Side-chain chemistry of a minibinder against a DUF177 domain-containing protein

A surface that mixes carboxylates with nonpolar side chains poses a chemical problem: a binder must cover the hydrophobic groups without stripping water from charges it cannot pair. The site considered here, on a DUF177 domain-containing protein from Acholeplasmataceae, is such a surface, formed mostly of helices and loops.

The target sequence is: MKWSLQQLKKFNNEVHEFSYEPNLKARTLETHDILDIKSLHVEGTLKEISFNRFEVLFTITGILVLEDAVTLEEIDYPVDLECEEICDTQMNADEDIYFIEKNTLDLDELVWINIILHKPMRVSNSD

The starting design, a 94-residue minibinder, is: PSSEEAEEAEEEKLEKEVEKSSPFFRYLLSVLKERGSRKHFFLFFRLYKLGKQSDSFLLKLLSKILKKAGVPKKEQSYLINELNKVLEERRAAQ

Computed backbone of the complex, before any changes:
């Protein structure tokens, strides 16, 4: 799910609700340990909180298929994450913000970042 | 080998690649290693090398890693600015 800056401005400072199932299966190829994604559901809200600055509050629920670090077999790993991201058209190194590059807010990127940071770095049924 | 031994071997290979990379990555590795976040450094470096991520993605990913590692805010800002310079140079070379 993506929004252009033009689309974001059309929300007219009202809370915008969203719900979708991202298709991130191809991105598992960018990792060593995420073999597949069985399901992902993302829902939340977006609101402009100041000029060209947006607050995105969302939940990520679903099932990752991870590689067992010992046996190399598949493990179904449930995810249930609550996320907040502040997005801005100005890059600002002093703040934890998502830079809205080329006037595009890419929610799939924010979802993926939160998944790869919160998954276990190593998992095994023998641990 | 155990899963820990396999990870350590892969990380040793990546460290050799870091030595051949820009001074920024060598410094970032030292900062994150000192704070017990060596594995997050290799996550970031691997994604950077893959070259499929947007600049916004890499900047946000590093910001989250630095915050998790407890890096002081001034050093976080410095490192994010340095990454942005590295990314600008990469864009200009394309």
């Amino acid at each position: 799910m993506k929004w252009s800056l033009q689309q974001l401005k059309k929300f007219n400072n009202e809370v915008h609700e969203f719900s979708y199932e991202p298709n991130l299966k191809a991105r598992t190829l960018e990792t060593h340990d995420i073999l597949d994604i069985k399901s992902l559901h993302v829902e939340g809200t977006l609101k402009e909180i100041s000029f060209n600055r947006f607050e995105v509050l969302f939940t990520i629920t679903g099932i990752l298929v991870l590689e067992d670090a010992v046996t190399l077999e598949e493990i179904d790993y449930p995810v249930d994450l609550e996320c907040e991201e502040i997005c801005d058209t100005q890059m600002n190194a002093d703040e934890d913000i998502y830079f809205i590059e080329k006037n595009t807010l890419d929610l799939d990127e924010l979802v993926w970042i939160n998944i790869i940071l919160h998954k276990p770095m190593r998992v095994s049924n023998s641990d | 080998p155990s899963s820990e031994e396999a990870e350590e071997a892969e990380e040793e290979k990546l460290e050799k690649e870091v030595e051949k990379s820009s001074p920024f990555f060598r410094y970032l590795l030292s900062v994150l290693k000192e704070r017990g976040s060596r594995k997050h450094f290799f996550l970031f470096f691997r994604l950077y090398k893959l070259g499929k991520q947007s600049d916004s993605f890499l900047l946000k990913l590093l910001s989250k890693i630095l915050k998790k590692a407890g890096v002081p805010k001034k050093e976080q800002s410095y490192l994010i600015n340095e990454l942005n310079k590295v990314l600008e140079e990469r864009r200009a070379a394309q």

All structures and outcomes described here are computed predictions, and real binding may differ.

At the outset, binder helix 4 lies against the target helix bearing I113, I116 and L117 and the loop from D96 to E101. Binder helix 3 reaches target E30, H32 and M121, helix 5 meets target M91, A93 and D94, and helix 1 approaches target A69 and R122. Each round makes one replacement in the current lead, the best design up to that point.

1. Swapping in F57D is predicted to leave the design a far weaker binder. The phenylalanine, in helix 4, rests against target E109, W112 and I113. Aspartate forms a salt bridge with target R27 but brings negative charge close to target E30 and E109, and the binder moves on the surface. Lost nonpolar burial and added repulsion probably outweigh the new ion pair. The starting design remains the current lead.

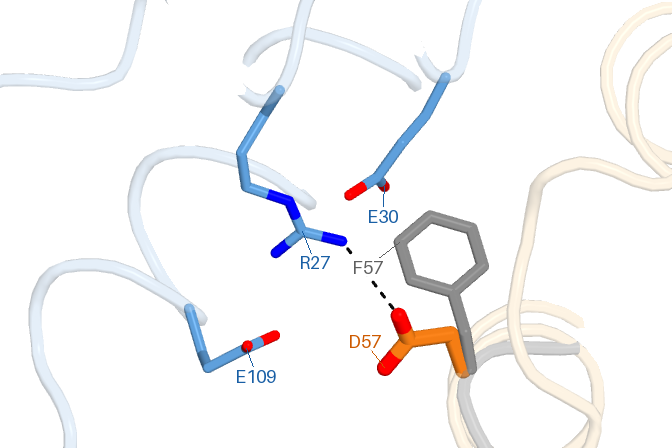
F57D with target R27, E30 and E109, the old binder superposed on the new pose, showing the old side chain in gray, the new in orange and target residues in blue. Only one of the repeated predictions is pictured each time, with dashes for its possible hydrogen bonds; the text goes by what most predictions agree on, which may be fewer bonds.

2. The L50M variant is expected to gain affinity for the target. Both leucine and methionine at this helix 3 position lie against target E30. Elsewhere, binder R46 trades its hydrogen bond to target H32 for one to the E30 backbone, binder F57 reaches target R27, and binder E4 forms a salt bridge with target R122. The flexible, unbranched methionine may let its neighbours settle more favorably. L50M is carried forward in the current lead.

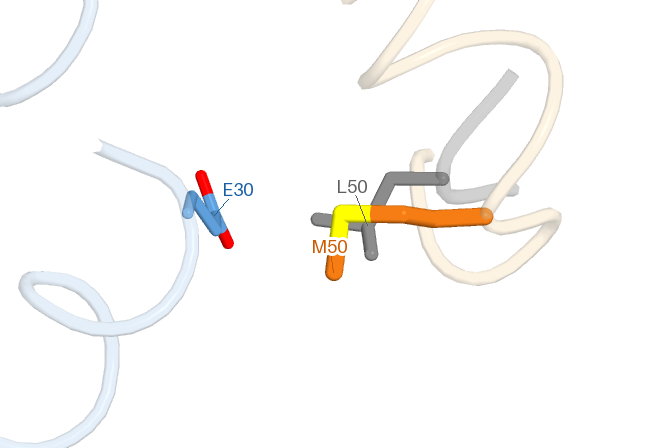
L50M beside target E30.

3. E10H makes predicted binding essentially no different. In the current lead, this helix 1 glutamate touches target H32 and hydrogen bonds to it, whereas histidine holds no consistent contact with the target. The interaction therefore appears dispensable, at least when another polar residue takes the position. E10 is retained.

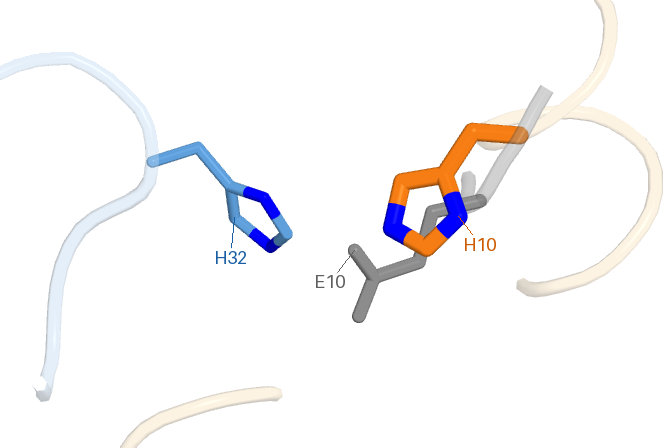
E10H with target H32.

4. With D55G, modelled binding stays about where it is. The aspartate at the start of helix 4 sits near the like-charged target E101, which glycine only grazes. Any relief from repulsion may be small on this part of the surface, or offset by the loss of the hydrogen bond from binder K68 to the target L117 backbone. The replacement is not kept.

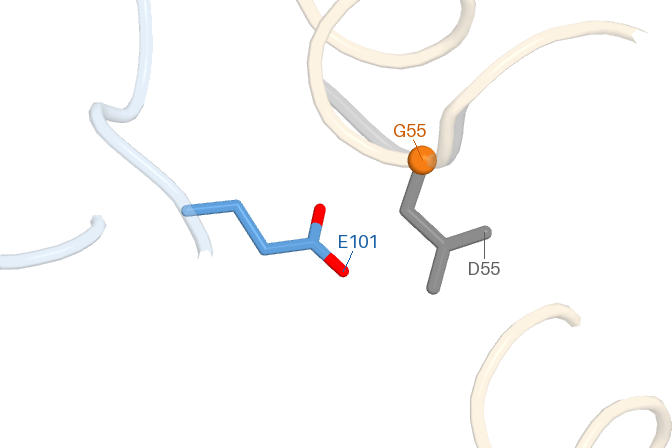
D55G near target E101.

5. Judged against the current lead, S77T confers no appreciable change in predicted binding. Threonine preserves the hydroxyl of this helix 5 serine and its hydrogen bond to target D94. It gives up a hydrogen bond to the target A93 backbone and leans on that residue instead, apparently an even exchange. Serine stays.

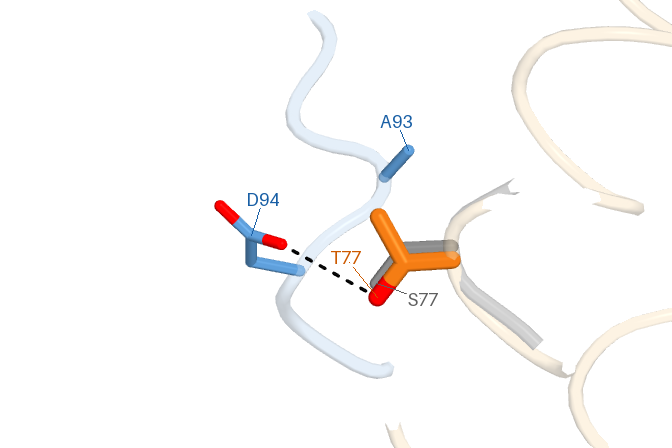
S77T with target A93 and D94.

6. Introducing K67M is expected to leave the design a weaker binder. The helix 4 lysine only brushes target D96, while methionine sits against it. The binder repositions, gaining helix 1 contacts with target R122 and D127 but losing helix 3 contacts with target E30 and M121. A positive charge plausibly suits this acidic neighbourhood even without a persistent salt bridge, and lysine is retained.

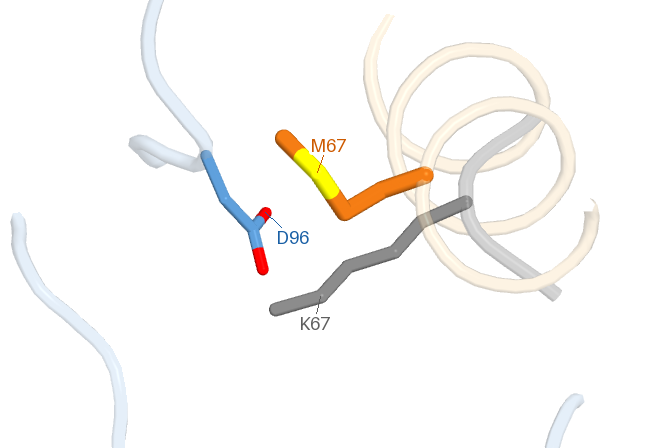
K67M beside target D96.

7. The E7D variant is predicted to keep roughly the affinity of the current lead. Shortening this helix 1 side chain by a methylene preserves its charge but largely withdraws it from target H32. The hydrogen bond from binder R46 to the target E30 backbone and the contact of binder F57 with target R27 also lapse, which suggests that neither is essential. The current lead is unchanged.

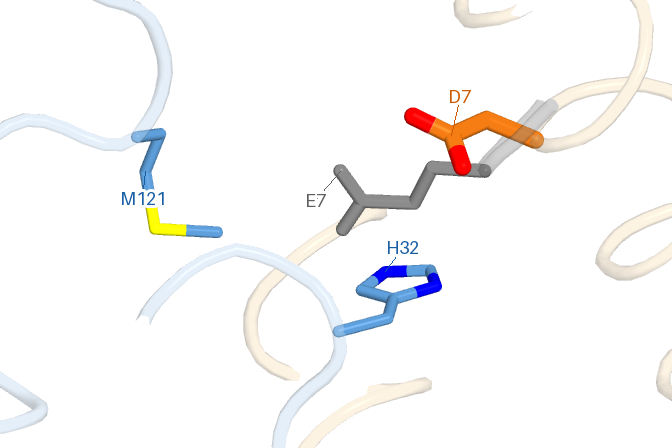
E7D with target H32 and M121.

8. E10V makes computed binding much weaker. Valine loses the contact with target H32, but so does histidine in round 3, so that loss cannot explain the result. Binder R46 switches from target E30 back to H32, and binder L47 parts from E30. A β-branched, nonpolar residue may disturb helix 1 or its placement, although the contacts do not establish this. Glutamate stays.

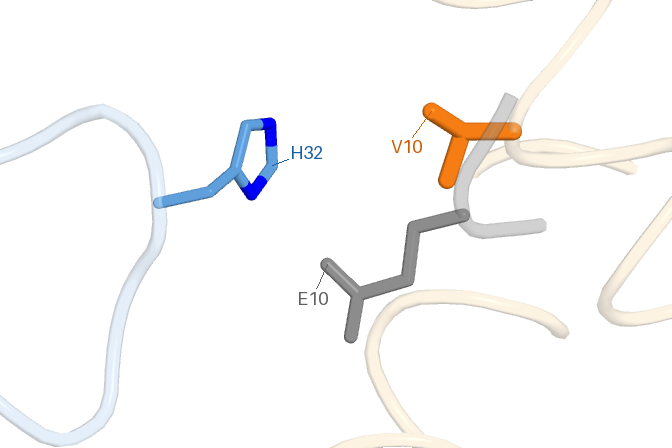
E10V with target H32.

9. With I65A, predicted binding goes down sharply. The helix 4 isoleucine lies against target L117, which alanine can scarcely reach. The binder settles differently, and despite new helix 1 contacts, binder L43 leaves target I116 and binder E4 loses its salt bridge to target R122. Nonpolar bulk here probably both covers L117 and helps seat the helices. The replacement is discarded.

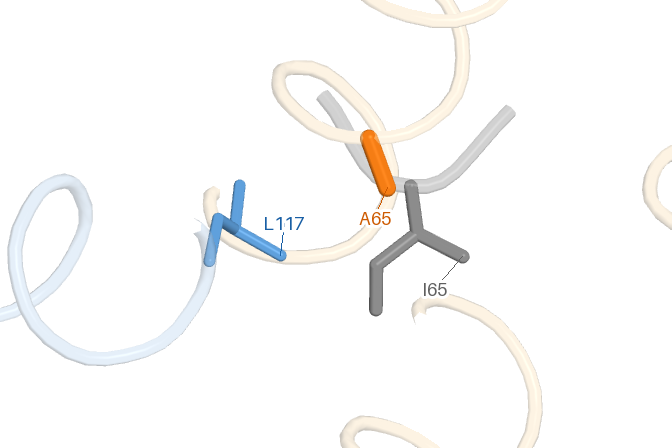
I65A beside target L117.

10. Relative to the current lead, P1A confers no real change in modelled binding. The N-terminal proline makes only glancing contact with target L72, and alanine makes none that persists. There seems to be little to lose at this chain end, and proline is kept.

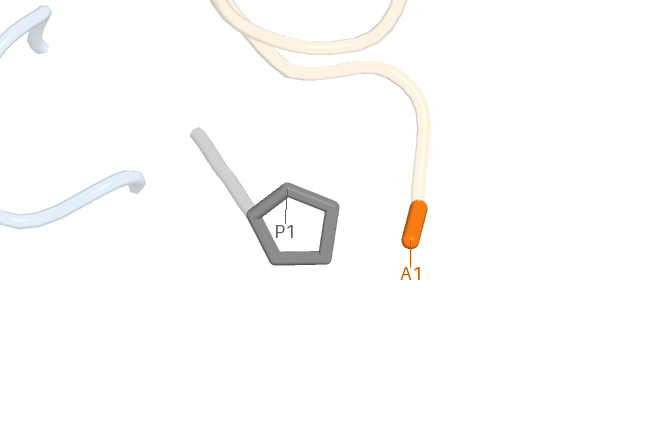
P1A with the old binder superposed on the new pose and no target residue near enough to draw.

11. Swapping in S3T is predicted to leave an about equally good binder. The helix 1 serine skims target E67, A69 and L72, whereas threonine hydrogen bonds to target E67. A salt bridge also appears between binder K67 and target D96. Such polar contacts may do little more than replace interactions with water. S3T is not adopted.

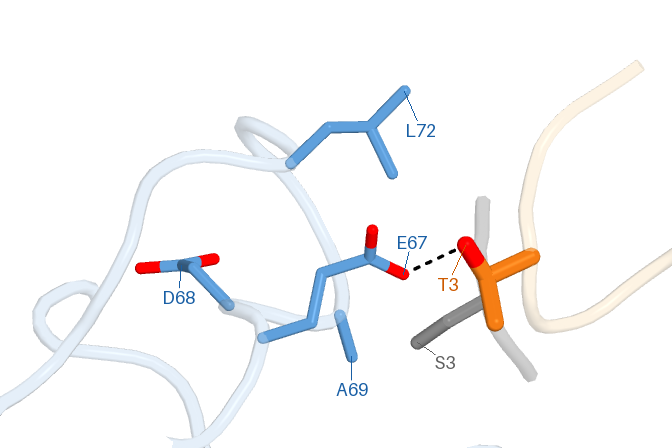
S3T with target E67, D68, A69 and L72.

12. The P1Y variant is expected to have much the same affinity as the current lead. Tyrosine offers a large aromatic surface, yet it loses proline's marginal contact with target L72 and finds no lasting partner. Together with round 10, this suggests that the first binder residue lies outside the working interface. Proline again stays.

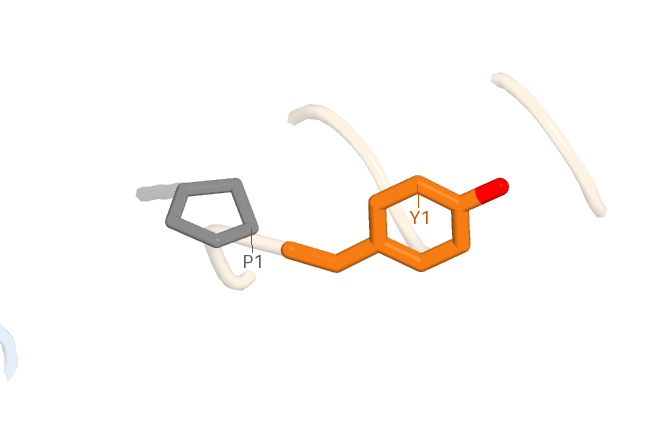
P1Y, with no target residue close enough to be shown.

13. L43M makes predicted binding little different. Either residue at this helix 3 position rests on target I116, consistent with a site that accepts nonpolar side chains of similar size. Binder L61 gains contact with I116, while binder R46 loses its bond to the target E30 backbone and binder F57 leaves target R27. Leucine is retained.

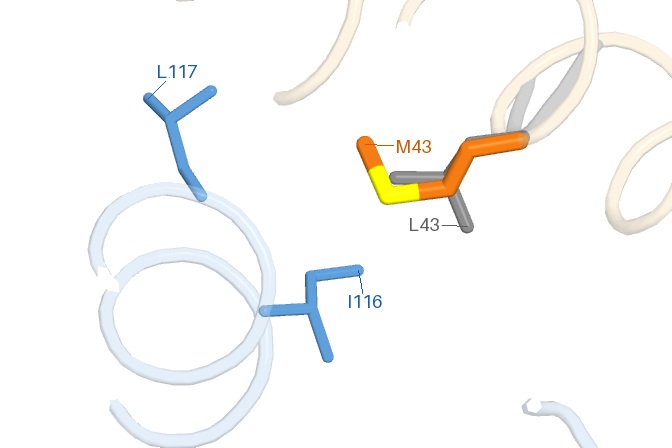
L43M with target I116 and L117.

14. With N84D, computed binding falls steeply. Asparagine and aspartate both lie against target M91 from helix 5, so the local contact does not account for the fall. As their shapes are nearly identical, charge is the likelier cause: a carboxylate is costly to shield from water beside methionine, and the target loop is already acidic. Helix 3 contacts with target E30 and M121 also disappear. N84 is kept.

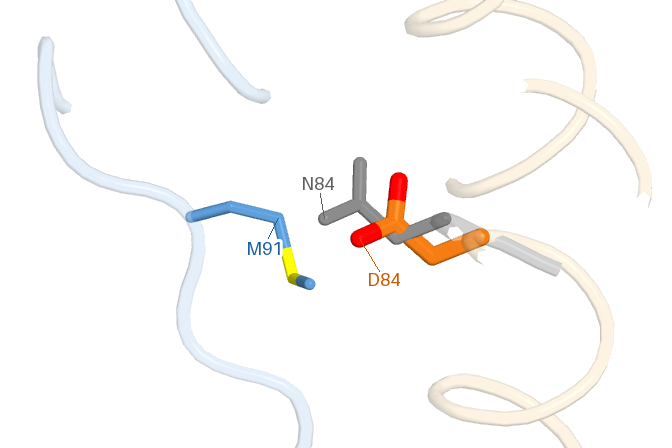
N84D beside target M91.

15. Compared with the current lead, S56N confers no clear change in predicted binding. Like serine, asparagine at this helix 4 position touches target Y98 and hydrogen bonds to target E101 and the F99 backbone. It covers more of that loop, but its own backbone no longer bonds to E101, and binder K68 releases the target L117 backbone. Gains and losses seem to balance, and serine stays.

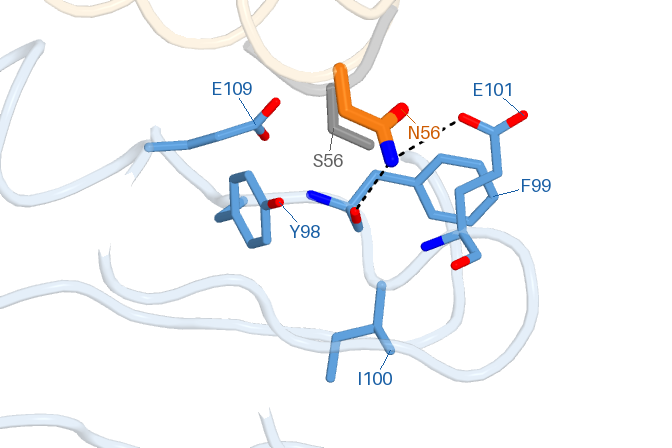
S56N with target Y98, F99, I100, E101 and E109.

16. Introducing R46S is expected to leave the design a much weaker binder. The helix 3 arginine donates a hydrogen bond to the target E30 backbone, while serine has no stable contact. Since that bond lapses harmlessly in rounds 7 and 13, arginine's length and positive charge near an acidic surface probably matter more. Binder L43 also leaves target I116, and binder K60 loses its bond to the target D96 backbone. Arginine is retained.

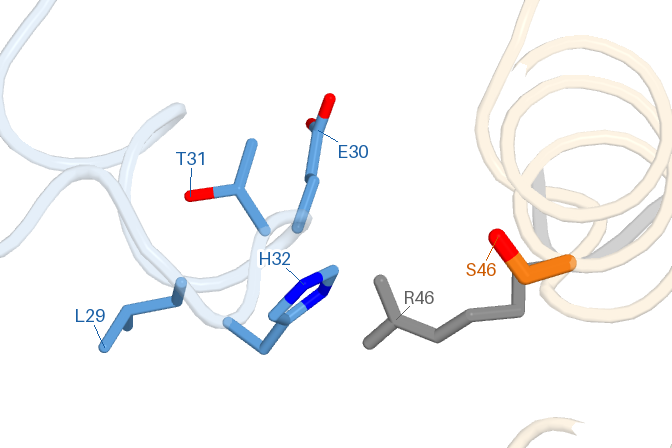
R46S with target L29, E30, T31 and H32.

17. The H40L variant is predicted to gain affinity for the target. The helix 3 histidine lies against target M121, whereas leucine makes only slight contact with target L117, and the backbone of binder S3 gains a hydrogen bond to target E67. The local contacts do not explain the gain. Leucine may stabilize the helix or suit the nonpolar surroundings better than imidazole does. H40L joins the current lead.

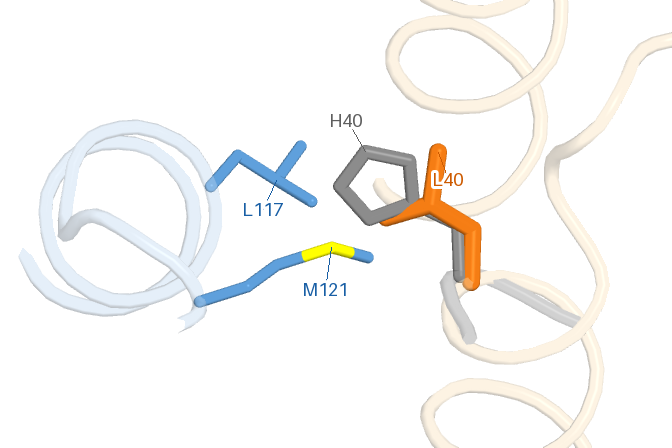
H40L with target L117 and M121.

The best design overall is L50M+H40L, with the sequence: PSSEEAEEAEEEKLEKEVEKSSPFFRYLLSVLKERGSRKLFFLFFRLYKMGKQSDSFLLKLLSKILKKAGVPKKEQSYLINELNKVLEERRAAQ

It is predicted to bind far better than the starting design, and its interface is modelled with confidence.

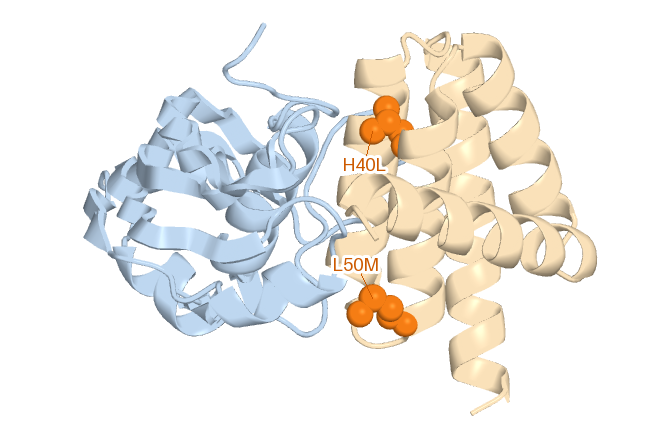
The whole final complex, with the target in pale blue, the binder in pale orange and the side chains changed by L50M+H40L as orange spheres.

The predictions favor a binder that covers the target's hydrophobic helix with substantial nonpolar side chains. Binder F57 lies on target W112 and I113, and binder L61, I65 and L43 serve the patch formed by target I113, I116 and L117. In helix 3, methionine is preferred to leucine at position 50 and leucine to histidine at position 40, while position 43 accepts leucine or methionine.

Around this core, the models favor positive or neutral polar groups facing the target's acids. Binder R46 and K67 each fare better than the uncharged alternative tried. Binder K60 pairs with target E85 and D96, and binder K64 with E85, although neither lysine is tested by replacement. Along the target loops, small neutral hydrogen-bonding residues suit the binder: serine or asparagine at 56, serine or threonine at 77, and asparagine at 84. Binder positions 1, 3, 7 and 55 are indifferent to the changes tried.

The changes to avoid, on these predictions, are a carboxylate at binder position 57 or 84, loss of bulk at 65, removal of the long basic side chains at 46 and 67, and valine at 10, where glutamate and histidine are both tolerated.